The target is an HPr-rel-A system PqqD family peptide chaperone from Methylobacter sp.

Target sequence: MTLFSINEQVSIRQLGQDYLAYSAQTNQTIVLESLAYRLLKLLAEPLNIDDLLTIVKNEAEFAGMEVDDKTVYLETVLRELSARGFIVKVLTGSDY

Starting nanobody (VHH), numbered sequentially along the chain: EVQLVESGGGLVQAGGSLRLSCVASGITYEFGIRAWYRQPPGNERDWVATIVYDRTIYADSVKGRFTVSRDNAKNTLYLQMNSLEPEDTATYYCWDGGSQIWGQGTLVTVSS

Every structure here is computed, and every binding outcome is a prediction drawn from a modelled interface, not a measurement.

## Design 1: I27P and E30R

Both edits fall in the binder's CDR1, where I27 has no stable contact and E30 lies against target I30 and forms a salt bridge with target R84. The pair seems to diminish predicted affinity, so the starting sequence remains the template, the design on which further edits are made.

The variant cannot be placed reliably on the target. Arginine may repel target R84, or proline may distort the loop.

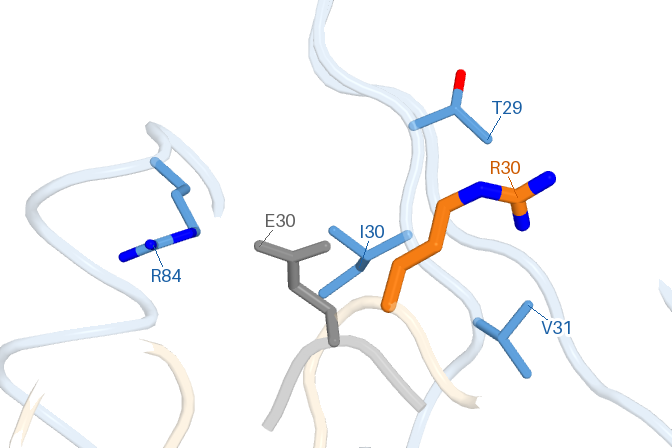
E30R, with the old side chain in gray, the new one in orange, and target T29, I30, V31 and R84 in blue. Throughout, dashed lines are the polar contacts of just the one model drawn; the text follows the consensus of the predictions, so the two can differ.

## Design 2: Y29F and Y58W

In CDR1, Y29 hydrogen-bonds to target D18 and rests on target V31, while Y58 in CDR2 only grazes target D69. In this model, the edits appear to leave the binder no better or worse at binding, and neither is kept.

F29, lacking the hydroxyl, has no lasting contact, and W58 stays peripheral. Binder E30 loses its contacts and F31 leaves target E80, but binder Y53 gains a hydrogen bond to target E33. The lost contacts may matter little, or the new bond may offset them.

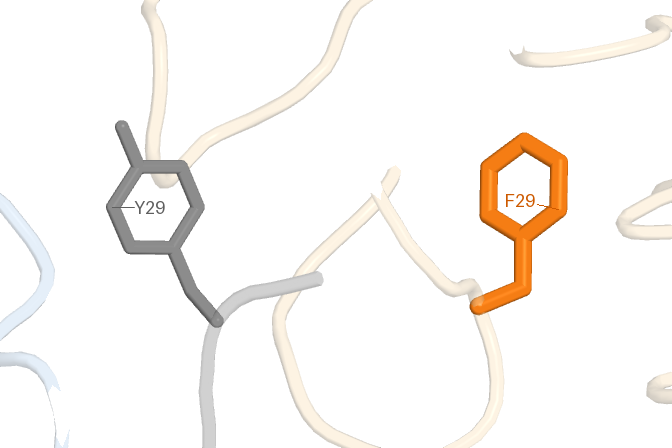
Y29F, with the old binder laid onto the new pose and no target residue near enough to draw.

## Design 3: I57W and G98V

I57 in CDR2 sits against D69, V72 and Y73 on a target helix, and G98 in CDR3 brushes target E33 and S34. Our computational screen predicts that these edits greatly weaken binding, so the template stands.

No dependable pose emerges. Tryptophan may be too bulky for the helix face, though valine could also strain a loop that relies on glycine's flexibility.

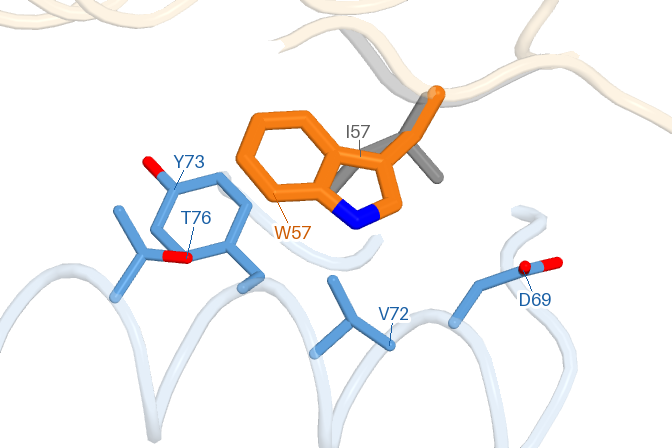
I57W laid onto the earlier design's pose, beside target D69, V72, Y73 and T76.

## Design 4: T50L

The binder's T50, in CDR2, nestles against target M65 and Y73. T50L seems to diminish predicted affinity sharply and is discarded.

The modelled complex is too uncertain to show new contacts. Leucine suits such hydrophobic neighbours chemically, so the likelier problem is that it needs more room than threonine.

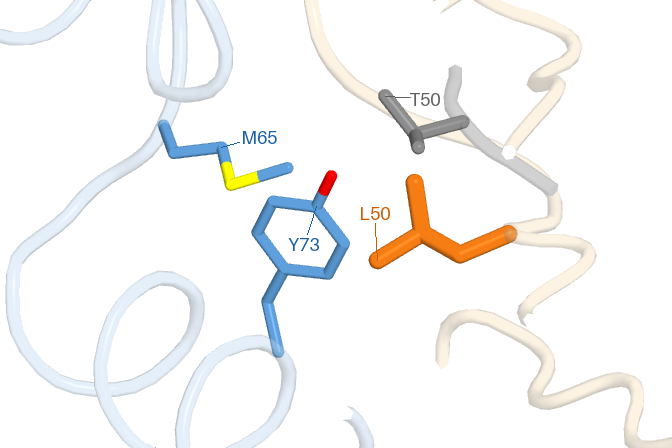
T50L with target M65 and Y73.

## Design 5: S99R

S99 in the binder's CDR3 has no consistent contact with the target. In this model, S99R appears to leave the binder better at binding, and it enters the template.

R99 lies along target Q17, hydrogen-bonds to it and forms a salt bridge with target D18. The backbones of binder G97 and G98 now bond to target S34, and binder Y53 meets target V77. In exchange, binder Y29, E30 and F31 lose their links to target D18, R84 and L81, respectively. The gain may come from arginine's reach and charge, from the resettled loop, or from both.

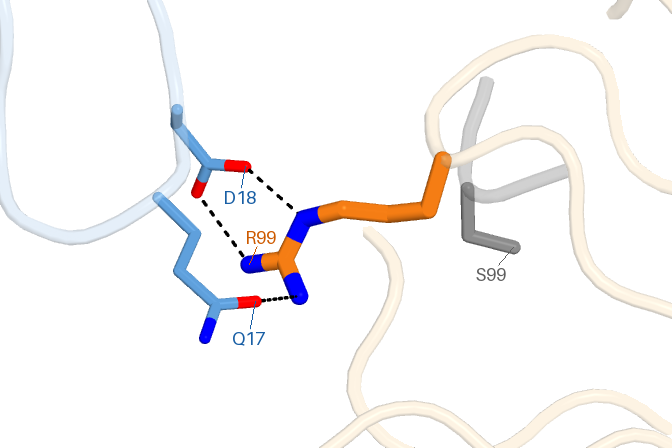
S99R with target Q17 and D18.

## Design 6: I33S and G97S

The binder's I33, in CDR1, presses on target E33 and Y73, and G97 in CDR3 shares a backbone hydrogen bond with target S34. The screen predicts that the two serines strengthen binding greatly, and both are carried forward.

S33 keeps contact with target Y73 and adds a hydrogen bond to it, while S97 hydrogen-bonds to target E33. A few contacts lapse, including the bond from binder G98 to target S34. Small hydroxyl side chains plausibly suit this glutamate and tyrosine better than a hydrophobic one does, although neither edit can be credited alone.

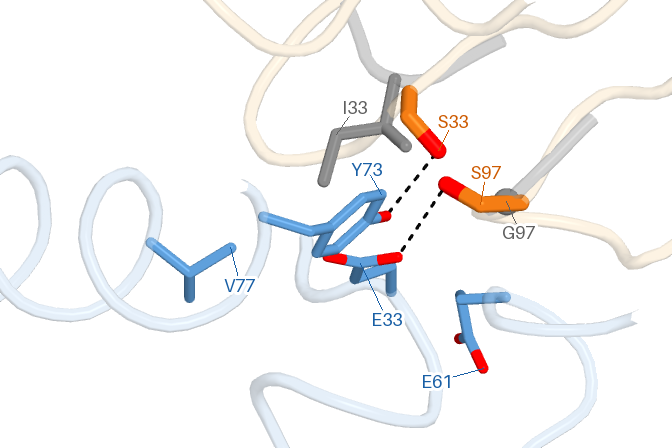
G97S and I33S with target E33, E61, Y73 and V77.

## Design 7: E30S and G98H

In this template, binder E30 has no stable partner and binder G98 just reaches target E33. Together the edits seem to enhance predicted affinity, and the variant becomes the template.

S30 also makes no lasting contact, whereas H98 lays its ring on V31 in a target strand. That added packing is a plausible cause, but removing a negative charge near an acidic target surface could help too.

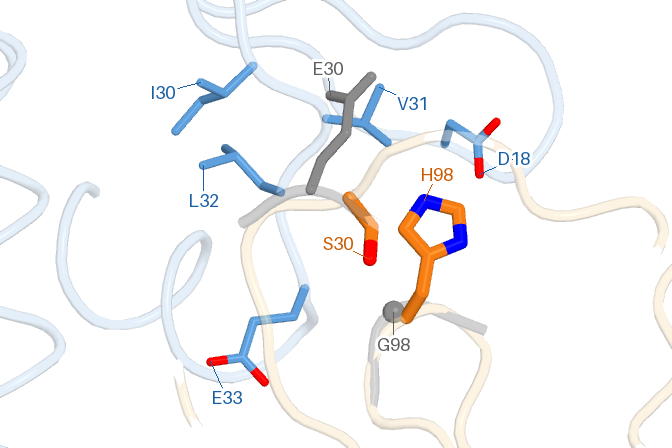
G98H and E30S with target D18, I30, V31, L32 and E33.

## Design 8: Y29E and R55D

Binder Y29 now only skims target V31. R55, in CDR2, leans on target T76, close to the like charge of target R79. In this model, the edits appear to leave the binder far worse at binding, and both are dropped.

D55 still touches target T76 and gains a salt bridge with R79, but it also approaches the target's negative E80. E29 remains marginal. Repulsion from either added carboxylate may outweigh the new bridge, a reminder to consider all of a charge's neighbours.

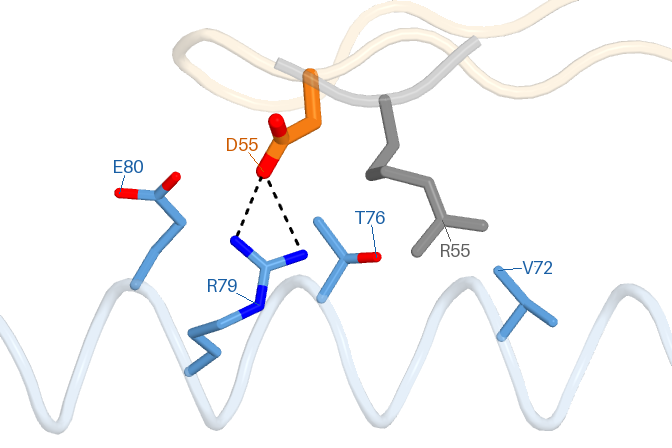
R55D with target V72, T76, R79 and E80.

## Design 9: R55G

This edit removes the binder side chain that lies on target T76 near R79. The screen predicts weaker binding, so R55 stays.

G55 hardly reaches target T76. Arginine's packing is probably worth more than any repulsion costs, and glycine may also loosen CDR2.

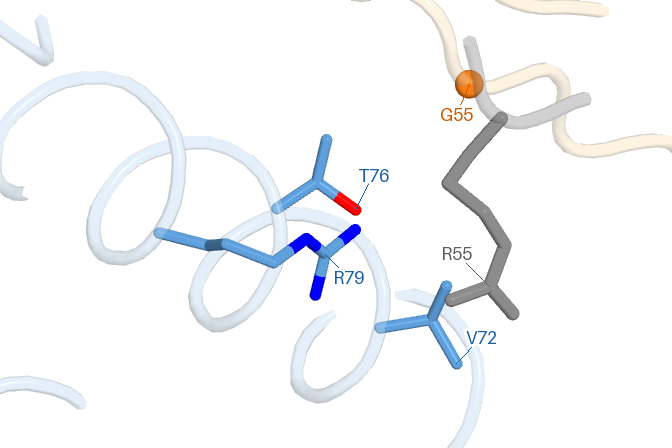
R55G with target V72, T76 and R79.

## Design 10: I57L and S97A

Binder I57 covers target D69, V72 and Y73, and binder S97 touches and hydrogen-bonds to target E33. The edits seem to leave predicted affinity intact, and the template is unchanged.

L57 keeps target V72 and Y73 while trading D69 for M65. A97 gives up the hydroxyl but contacts target E33 and E61 and makes a backbone hydrogen bond with target S34. Similarly sized residues apparently find comparable contacts, unless the two effects cancel.

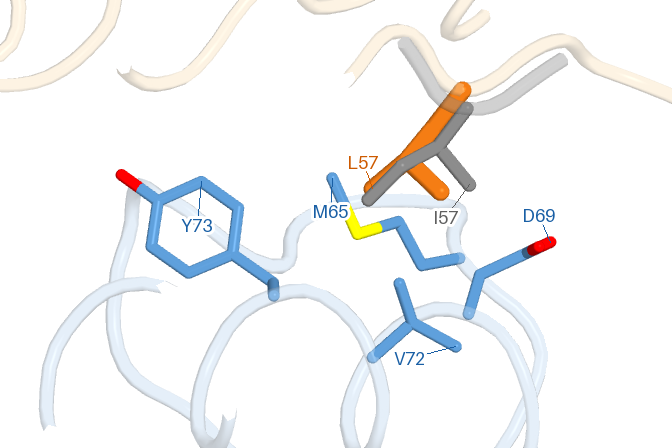
I57L with target M65, D69, V72 and Y73.

## Design 11: F31G and V52I

F31 in CDR1 fits among target I30, A36, E80 and L81, and V52 in CDR2 meets target Y73 and T76. In this model, the binder appears to bind about as well with these edits as without, and they are not adopted.

G31 loses the ring's contacts, while I52 extends to target V77 and binder I57 picks up target M65. Either phenylalanine contributes less than its contacts suggest, or the extra CDR2 packing compensates.

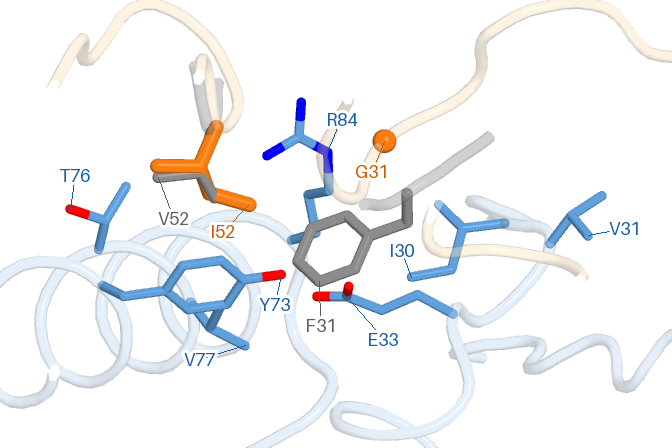
V52I and F31G with target I30, V31, E33, Y73, T76, V77 and R84.

## Design 12: S97Q

The binder's S97 sits against target E33 and hydrogen-bonds to it. In our screen, S97Q is predicted to weaken binding, so serine is retained.

Q97 touches target E33 and E61 and moves its hydrogen bond to E61, while binder W95 loses its hold on target A60 and E61. The longer side chain probably displaces a useful neighbour.

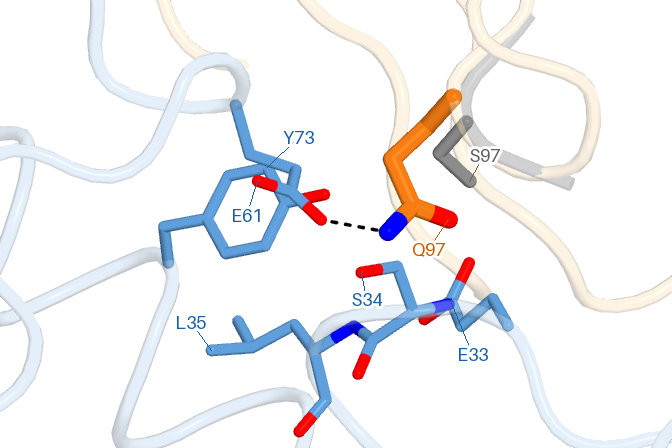
S97Q with target E33, S34, L35, E61 and Y73.

## Design 13: S33H and I57V

Both binder residues contact target Y73: S33 hydrogen-bonds to it, and I57 spans it along with target D69 and V72. The edits seem to diminish predicted affinity severely and are set aside.

H33 touches and hydrogen-bonds to target E33 and Y73, and binder S97 gains a backbone bond to target S34, but V57 retains only target V72. Lost helix packing, crowding by histidine, or both may outweigh the added bonds.

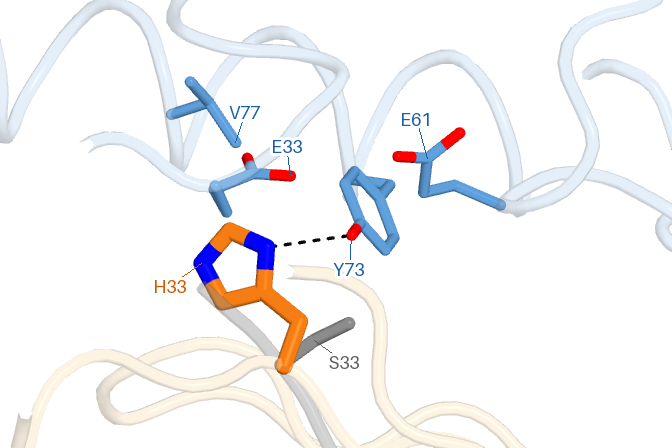
S33H with target E33, E61, Y73 and V77.

## Design 14: Y29E and S33W

Binder Y29 lightly touches target V31, and binder S33 holds its hydrogen bond to target Y73. In this model, the edits appear to make the binder much worse at binding, and the template holds.

E29 has no stable contact, and W33, despite its size, merely brushes target E33 and Y73. The indole may not fit where serine does. However, Y29E is also present in design 8 and could contribute to both losses.

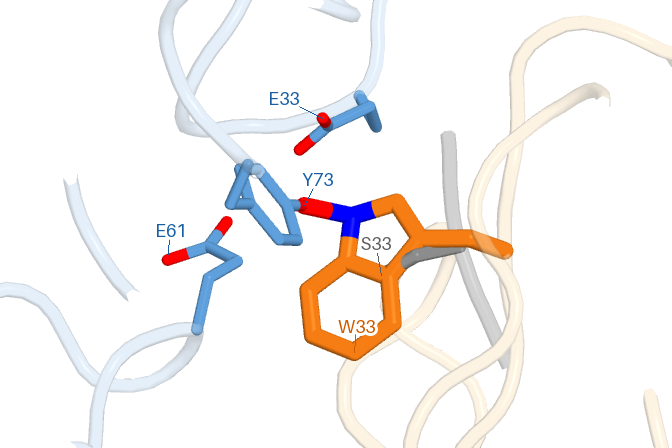
S33W with target E33, E61 and Y73.

## Design 15: T50A

This edit shortens the binder side chain that meets target M65 and Y73. The screen predicts that T50A weakens binding, so threonine remains.

A50 loses target M65 and scarcely reaches Y73. The binder's framework contacts shift too: Y37 moves from target A63 to the backbone of target E61, and W47 swaps packing against target G64 for a backbone bond. Binder V52 gains target V77. Taken with T50L, the result suggests a space sized for threonine.

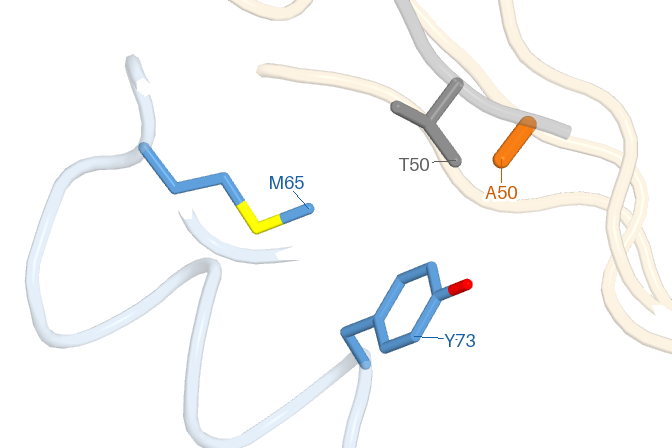
T50A with target M65 and Y73.

## Design 16: F31D and H98Y

Binder F31 contacts target I30, A36, E80 and L81, and binder H98 rests on target V31. The pair seems to leave predicted affinity about the same and is not kept.

D31 replaces the ring's packing with a salt bridge to target R84. Y98 spreads over target V31, L32 and E33, and binder Y29 meets target D18. These gains may balance the loss, or position 31 may simply be tolerant.

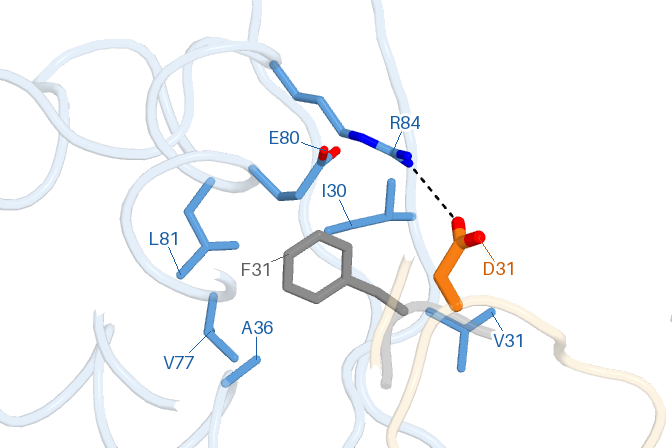
F31D with target I30, V31, A36, V77, E80, L81 and R84.

## Design 17: R99S

This edit restores the original serine in place of binder R99, which hydrogen-bonds to target Q17 and pairs with target D18. In this model, R99S appears to leave binding no better or worse, and the template keeps R99.

S99 makes neither interaction, so the contacts do not explain the result. Perhaps the edits adopted since design 5, including those at neighbouring positions 97 and 98, make arginine dispensable.

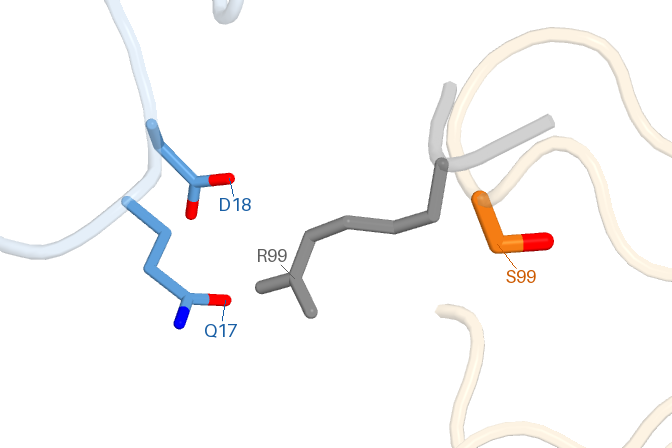
R99S with target Q17 and D18.

## What the target wants from a binder

The best design overall is design 7, which carries E30S, I33S, G97S, G98H and S99R. It is predicted to bind far better than the starting nanobody, and its interface is modelled with confidence.

Final sequence: EVQLVESGGGLVQAGGSLRLSCVASGITYSFGSRAWYRQPPGNERDWVATIVYDRTIYADSVKGRFTVSRDNAKNTLYLQMNSLEPEDTATYYCWDSHRQIWGQGTLVTVSS

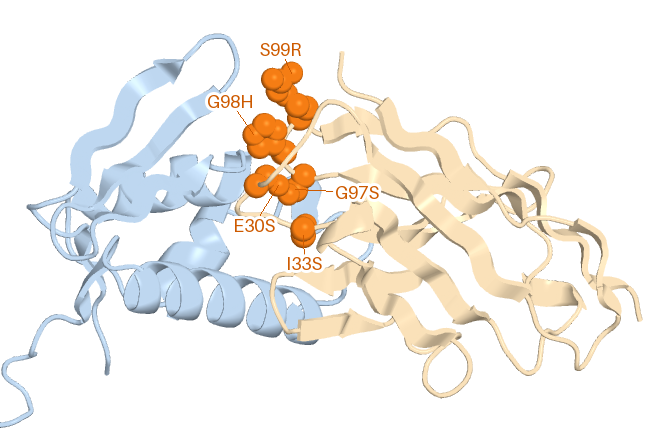
The whole final complex, with the target in pale blue, the binder in pale orange and the side chains that differ from the start as orange spheres.

The predictions favor a close fit around target Y73 and E33. Small residues suit binder positions 33 and 97, where a pair of hydrogen-bonding serines gives the largest gain. In CDR2, they favor threonine at 50, a medium aliphatic residue such as isoleucine or leucine at 57, and arginine at 55 lying along target T76. Binder Y37, W47 and W95 cover the target's surface around E61, A63 and M65, although no edit tests them directly.

The edges allow more choice. A ring at binder position 98 reaches target V31 and accompanies a predicted gain when paired with serine at binder position 30. Arginine at 99 helps in an early template but is dispensable later, and F31 can be replaced, at least alongside edits that add packing elsewhere.

The predictions argue against leucine or alanine at binder position 50, glycine at 55 and glutamine at 97. On the less certain evidence of paired edits, they also disfavor large rings at 33, tryptophan or valine at 57, acidic residues at 29 and 55, and proline at 27 with arginine at 30. An added hydrogen bond or salt bridge is not expected to help if it comes with crowding, lost packing or a nearby like charge.